# Nanobody mutations against Cryptomonas ribosomal protein S6

The binder covered a helix and a neighbouring strand of ribosomal protein S6 from an unclassified Cryptomonas, along with the loop between them. This surface mixed hydrophobic side chains with acidic, basic and amide groups.

Target sequence: MNVKNLSVVSYETVYLIKPDVSEEQLFKIIEHYQDMLMERGAKNIIVQNRGRRNLKYPIKKIKDSIYIQMNYDANGESVRLFEHSMKISEHVVRYLTVRCF

Starting nanobody (VHH): QVQLVESGGGLVQPGGSLRLSCAASGFTFKYVFFNWYRQVPGQGLEWVTSISASGSAQYADSVKGRFTVSRDNPKSTVSLQMNSLKPEDTGVYYCMATQFGSPSENHWGQGTQVTVSS

Modelled complex:
Amino acid sequence: MNVKNLSVVSYETVYLIKPDVSEEQLFKIIEHYQDMLMERGAKNIIVQNRGRRNLKYPIKKIKDSIYIQMNYDANGESVRLFEHSMKISEHVVRYLTVRCF
Amino acid sequence: QVQLVESGGGLVQPGGSLRLSCAASGFTFKYVFFNWYRQVPGQGLEWVTSISASGSAQYADSVKGRFTVSRDNPKSTVSLQMNSLKPEDTGVYYCMATQFGSPSENHWGQGTQVTVSS
């Protein structure tokens, strides 16, 4: 029985960026994360700007954020490193990664 | 308004090469991301390659080492050089551009047929 290469898993990460960044800075932040994932071997990366949305509950006086969605195929170590980078970022308010089946 | 037009498909023998082009028109854009997908007969849409705005590229394992994607940002064109073609590469190849605004917009071309026949 032949099985396709299934060594990677599909993930979706949504991250919220502070609304005070310029459009140019926003694109640079997003490209940085895309490049980080690519350097770690992630594939099939699709990035979508879901737009600026109000937060149900403000976080650190921030009442809205820019919602960025990334869908990608990667191993778990790449996801850990990506999440660590977002955790320490001054621009990312919040992030959540889910595994897509 | 925005249009993507793929070209460069055709019939080729196994081991041959083709160069696909994706020409974007109607763009007033910075930071456009591109993907290539292919529709293999009897199967779903398969991701082939991505190229970021900065020119970083990734490839599906099935084409890595044989295909090379590139972009010419001033002309808003993306090219896919396909070498060492195999019958399993046969399909309709689509270019997809993500126009990165708020919110993003995705644009698909109409596709170009690639046939690799023994």

Every structure and every verdict on binding came from computation, not measurement. A script chose the mutations, applying each set to the best design so far, called the template. Numbering is sequential along each chain rather than by an antibody scheme. Mutated residues are always the binder's, and their contact partners the target's.

## Trial 1: Y31R, S54D, P103G

Tyr31 in CDR1 lay against the target's Phe27, Ser54 in CDR2 hydrogen-bonded to Glu31, and Pro103 in CDR3 rested on Arg50. With these mutations, the binder's predicted hold loosened greatly. No reliable pose emerged. Placing aspartate beside Glu31 may have caused repulsion, though any of the three could have been responsible.

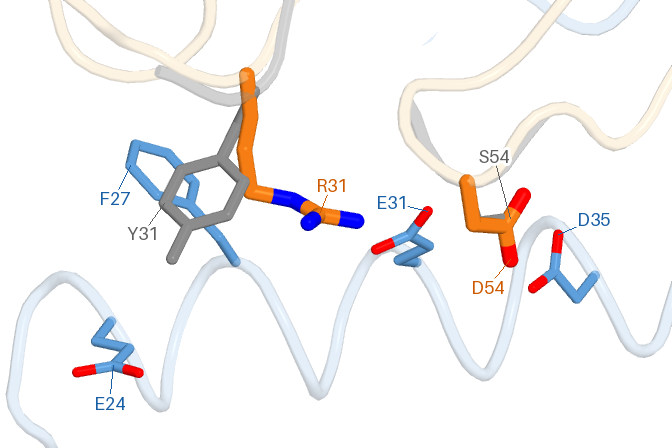
Y31R and S54D laid onto the template's pose near Phe27 and Glu31, with old side chains gray, new ones orange and target residues blue. In every panel, a dashed line is a polar contact in that particular model; the text goes by what most predictions agree on, which may be fewer bonds.

## Trial 2: S54W

Ser54 bonded to the target's Glu31 through both backbone and side chain. The S54W variant was predicted to bind far less avidly than the template. It could not be placed with confidence, suggesting that tryptophan was too bulky this close to the helix.

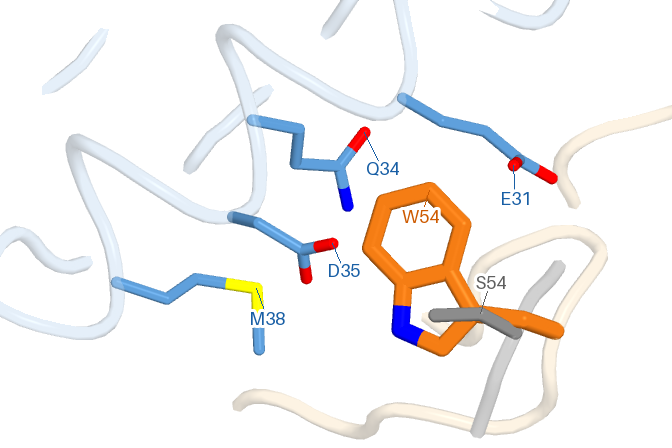
S54W with the target's Glu31, Gln34, Asp35 and Met38.

## Trial 3: Y31D, S54G, F100Y

Tyr31 touched the target's Phe27, Ser54 bonded to Glu31, and Phe100 in CDR3 sat against Phe27, Ile30 and Asn49. This was probably a much worse binder, and its pose was uncertain. Extra charge and polarity near a hydrophobic patch may have been costly, but the effects were not separated.

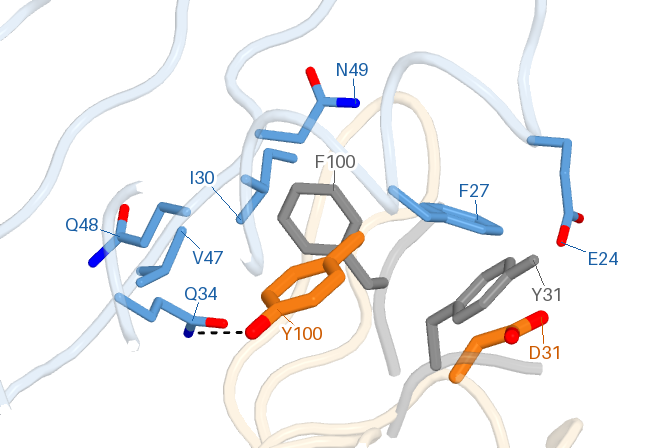
F100Y and Y31D near the target's Phe27, Ile30 and Asn49.

## Trial 4: F100V

The ring of Phe100 contacted the target's Phe27, Ile30 and Asn49. The computed verdict on valine was detrimental. No dependable pose was found. In this version of the loop, the smaller side chain may have left the patch poorly covered.

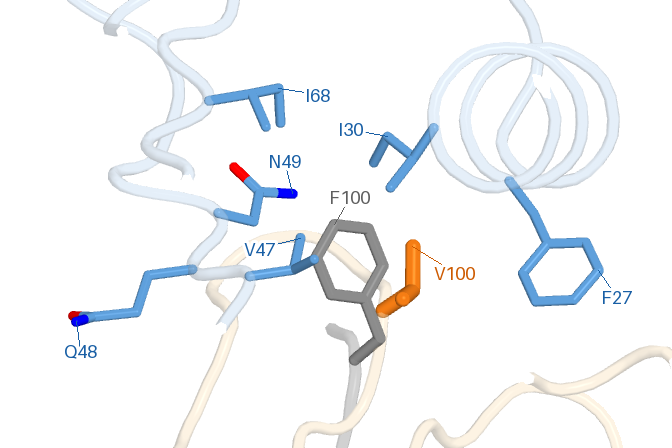
F100V with the target's Phe27, Ile30, Val47 and Asn49.

## Trial 5: F100V, G101V, P103R

In CDR3, Phe100 covered the target's Phe27, Ile30 and Asn49, the backbone of Gly101 bonded to Asn49, and Pro103 touched Arg50. The modelled interface improved, and this variant became the template.

Val100 met Ile30 and Val47 and made a backbone bond to Asn49, while Val101 reached Glu23 and Phe27. Arg103 lay along Arg50 and bonded to its backbone, despite the like charge of nearby Arg53. The binder's Asn106 gained a bond to Gln48. Since F100V alone had hurt, its companions evidently changed its context, perhaps because two valines could share the hydrophobic patch.

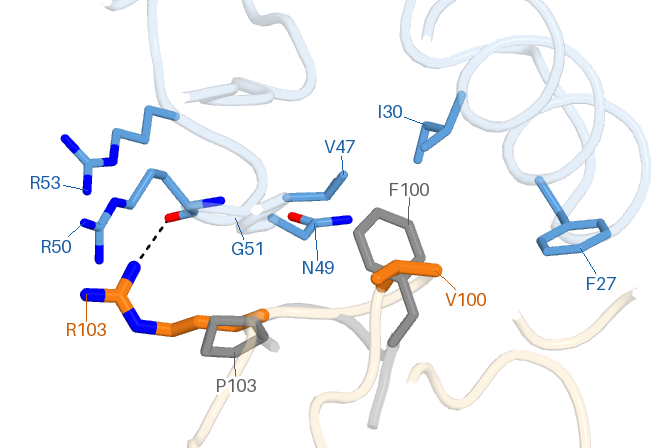
F100V and P103R near the target's Ile30, Val47, Arg50 and Arg53.

## Trial 6: F33K, S56Y, A57W

Phe33 in CDR1 nestled against the target's Phe27, Gln34 and Val47. In CDR2, Ser56 grazed Asp35 and Ala57 grazed Met38. With these mutations, the predicted hold loosened.

Tyr56 settled against Asp35 and Met38, but Lys33 and Trp57 made only glancing contacts. The binder's Val100 lost Val47, and Asn106 lost its bond to Gln48. Lysine may have replaced useful packing with an unpaired charge.

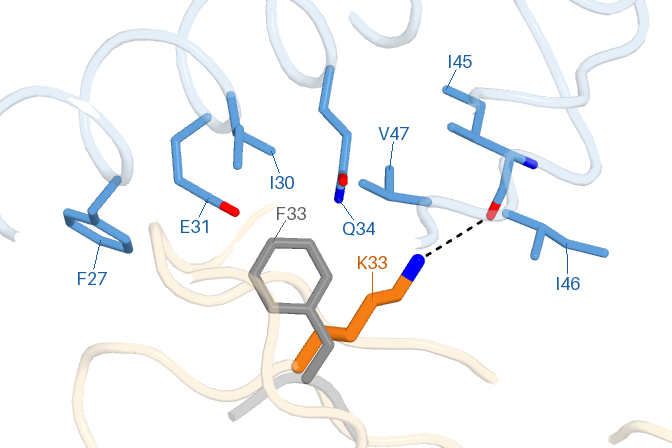
F33K with the target's Phe27, Gln34 and Val47.

## Trial 7: N35T, Q58R, R103K

Asn35 in CDR1 had no lasting contact. Gln58 in CDR2 touched the target's Met38 and Ile45, bonding to the latter's backbone, and Arg103 engaged Arg50. The variant was expected to bind far less avidly than the template. Without a trustworthy pose the cause stayed unclear, although arginine may have fitted poorly in glutamine's place.

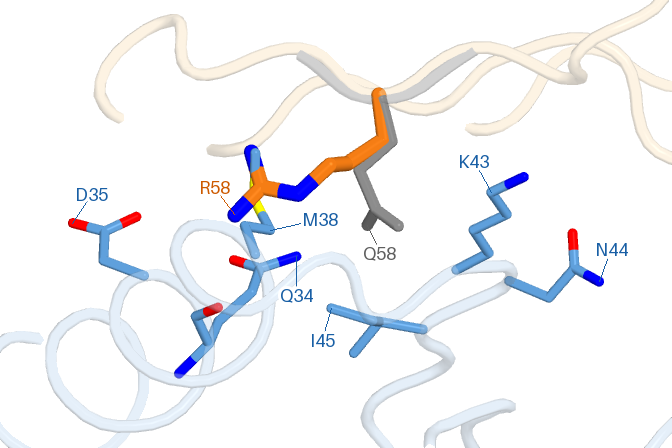
Q58R laid onto the template's pose near Met38, Lys43 and Ile45.

## Trial 8: T98S

Thr98 in CDR3 only brushed the target's Val47 and Gln48. The serine variant was probably a better binder and became the template.

Ser98 lay against Val47 and hydrogen-bonded to its backbone. The binder's Asn35 gained a bond to the Ile45 backbone and its Met96 met Ile46, although Ser52 and Ser104 lost contacts. Removing threonine's methyl group plausibly let the binder sit closer to the strand.

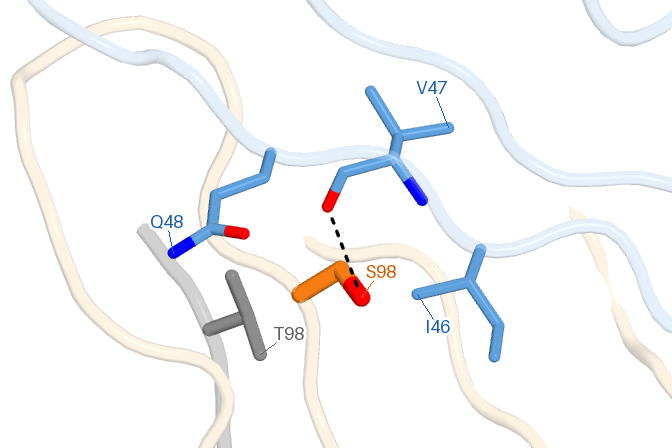
T98S with the target's Ile46, Val47 and Gln48.

## Trial 9: A57T, S98T, V101F

Ala57 skimmed the target's Met38, Ser98 bonded to the Val47 backbone, and Val101 touched Glu23 and Phe27. In the prediction, the combination was detrimental.

Thr57 remained marginal, Thr98 lost the bond, and Phe101 kept Glu23 but not Phe27. The binder's Ser54 traded its side-chain bond to Glu31 for one to Asp35. Undoing T98S likely explained some of the decline.

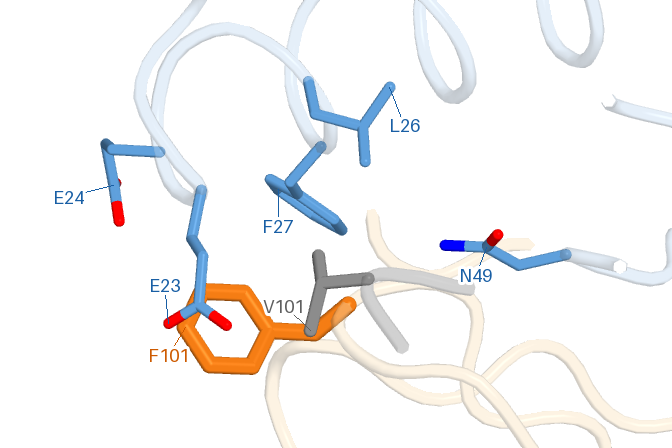
V101F with the target's Glu23, Leu26 and Phe27.

## Trial 10: S50E, S54T, S104L

Ser50 in CDR2 lightly touched the target's Met38, Asn44 and Ile45. Ser54 bonded to Glu31, and Ser104 in CDR3 paired backbones with Asn49. The computed interface was far worse than the template's, with no credible pose. All three side chains grew, so crowding was a possible cause.

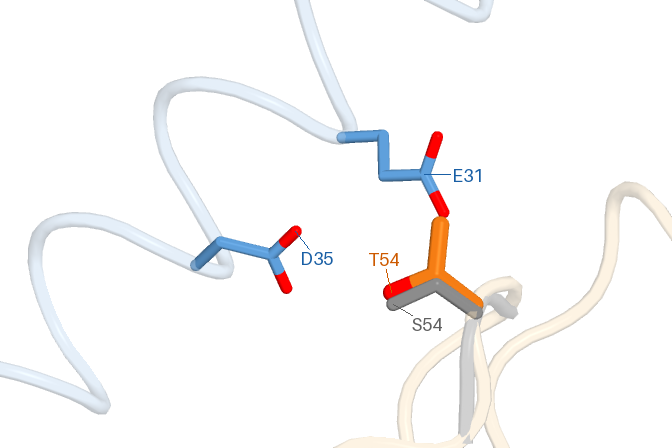
S54T laid onto the template's pose near Glu31 and Asp35.

## Trial 11: E105N

Glu105 in CDR3 made only faint contact with the target's Gln48. With E105N, the predicted hold was essentially unchanged, and the template stayed. Asn105 was just as peripheral, so the charge apparently mattered little in this pose.

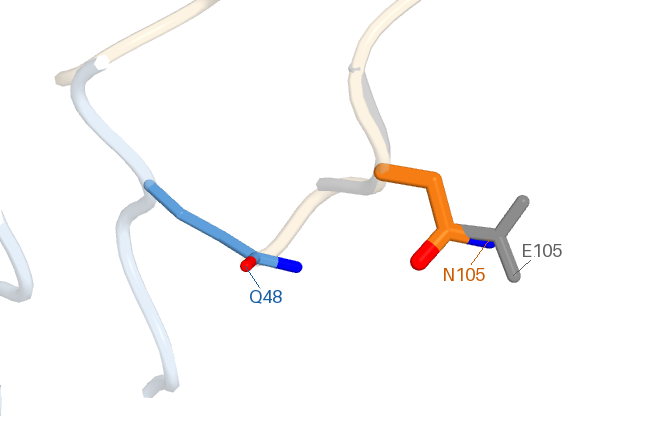
E105N beside the target's Gln48.

## Trial 12: F33N, S56K, S104G

Phe33 now lay against the target's Gln34, Met38 and Ile45, Ser56 touched Met38, and Ser104 paired backbones with Asn49. The variant was predicted to bind more avidly and became the template.

Asn33 hydrogen-bonded to Gln34, Lys56 formed a salt bridge with Asp35, and Gly104 kept the pairing, which needed no side chain. The binder's Gln58 and Tyr59 gained bonds to Ala42 and Lys43, while Ser98 lost its bond to Val47 and Ser54 its backbone bond to Glu31. Better polar matching along the helix probably helped, though no mutation could be credited alone.

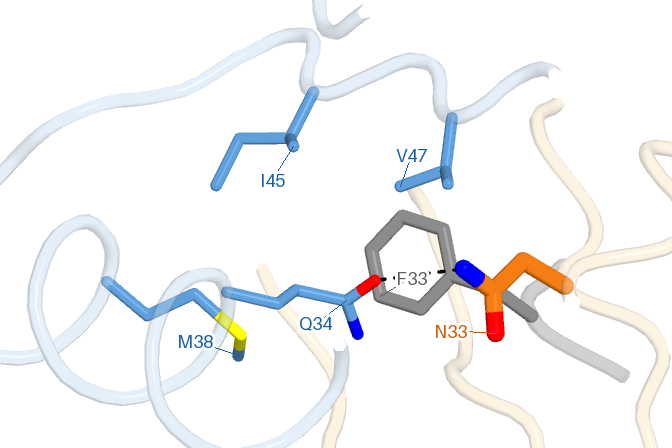
F33N with the target's Gln34, Met38, Ile45 and Val47.

## Trial 13: N33Q, Q58Y, V101R

Asn33 bonded to the target's Gln34. Gln58 touched Met38 and Lys43 and bonded to the Ala42 backbone, while Val101 covered Glu23, Leu26 and Phe27 and bonded to Asn49. The result was probably a much worse binder.

Gln33 kept its bond, Tyr58 bonded to Asp35, and Arg101 formed a salt bridge with Glu23. However, Arg101 gave up Leu26, Phe27 and Asn49, and the binder's Tyr59 and Asp61 both released Lys43. The new polar pairs seemingly could not repay those losses.

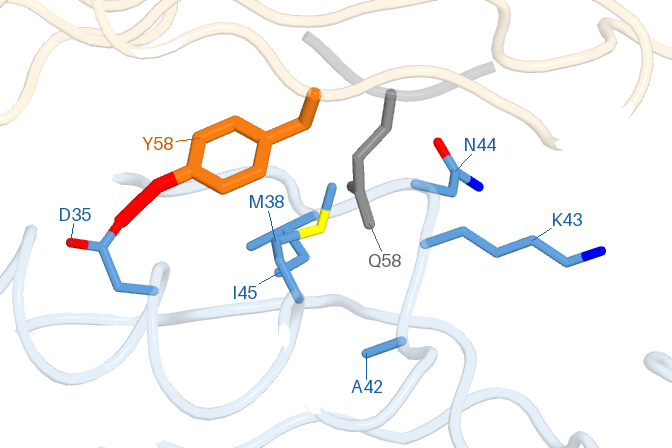
Q58Y with the target's Asp35, Met38, Ala42 and Lys43.

## Trial 14: N33T

The amide of Asn33 hydrogen-bonded to the target's Gln34. Threonine was computed to be strongly detrimental.

Thr33 hardly reached Gln34, and the binder's Tyr59 lost Lys43 while Val101 lost Leu26. Hydrogen bonds gained elsewhere did not compensate. The shorter, branched side chain probably failed to reproduce a contact that helped seat the whole binder.

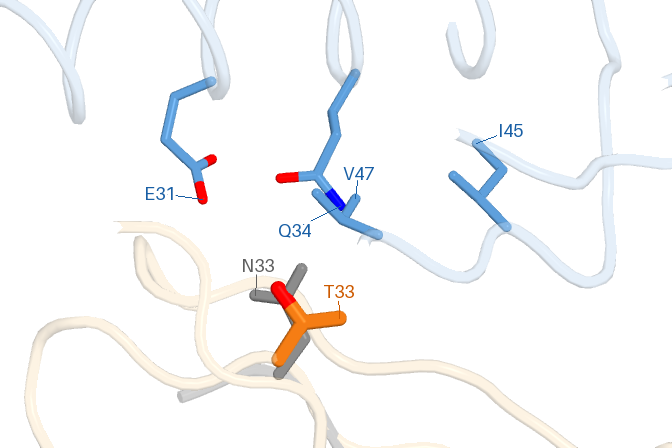
N33T with the target's Glu31, Gln34, Ile45 and Val47.

## Trial 15: S54P

Ser54 retained a side-chain hydrogen bond to the target's Glu31. The predicted interface with proline was about equal to that of the template, which was kept.

Pro54 rested against Glu31 without bonding, and the binder's Glu105 lost a bond to Gln48. Serine's hydrogen bond thus appeared dispensable here when a compact residue took its place.

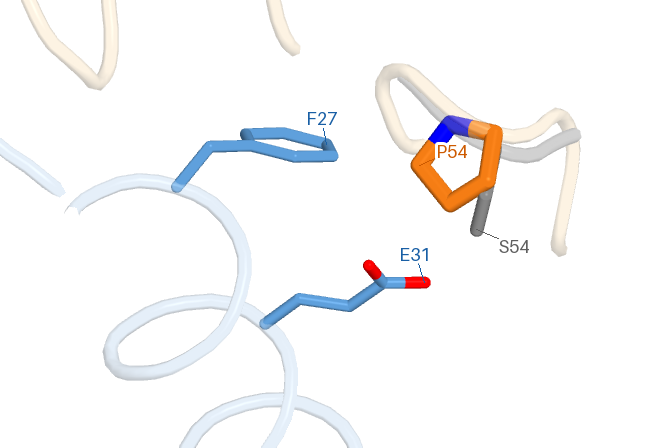
S54P with the target's Phe27 and Glu31.

## Trial 16: S52E, A53R, Q58T

In CDR2, Ser52 grazed the target's Gln34, Ala53 touched Phe27, and Gln58 engaged Met38, Ala42 and Lys43. With these mutations, the predicted hold loosened sharply, and no convincing pose remained. Two long, charged side chains may have crowded the helix, or threonine may have fallen short of the target's loop.

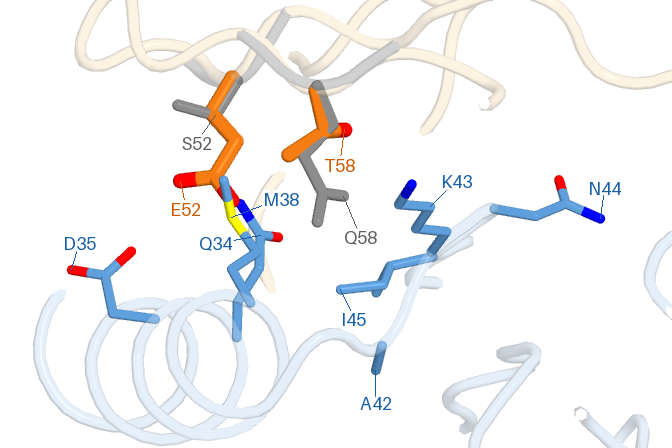
Q58T and S52E laid onto the template's pose near Gln34, Met38 and Lys43.

## The final design

The best design came from trial 12 and carried F33N, S56K, T98S, F100V, G101V, P103R and S104G. Its interface was modelled with confidence, and it was predicted to bind far better than the start.

Final sequence: QVQLVESGGGLVQPGGSLRLSCAASGFTFKYVNFNWYRQVPGQGLEWVTSISASGKAQYADSVKGRFTVSRDNPKSTVSLQMNSLKPEDTGVYYCMASQVVSRGENHWGQGTQVTVSS

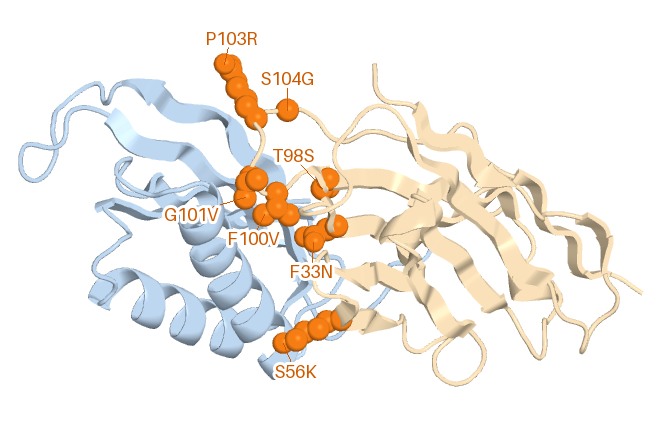
The final complex, with the target pale blue, the binder pale orange and side chains that differ from the start as orange spheres.

## What the target wants

The predictions favored hydrophobic cover for the target's Leu26, Phe27 and Ile30, supplied by the binder's Tyr31, Ala53, Val100 and Val101. Along the helix's polar side, they favored asparagine at binder position 33 for Gln34 and a compact serine or proline at 54 beside Glu31. Lysine at 56, opposite Asp35, belonged to a favored combination.

The target's strand suited serine over threonine at binder position 98, backbone bonds to Asn49 from 101 and 104, and Arg103 alongside Arg50. Its loop around Lys43 and Asn44 was held by the binder's Gln58 and Tyr59 and the framework residues Tyr37, Trp47 and Asp61.

The predictions argued against threonine at binder position 33, tryptophan at 54, and valine at 100 without its accompanying CDR3 mutations. Replacing Tyr31, Gln58 or Val101 also fared poorly, though only combinations tested this. A new salt bridge was not enough when hydrophobic cover and the grip on the target's Lys43 were lost with it.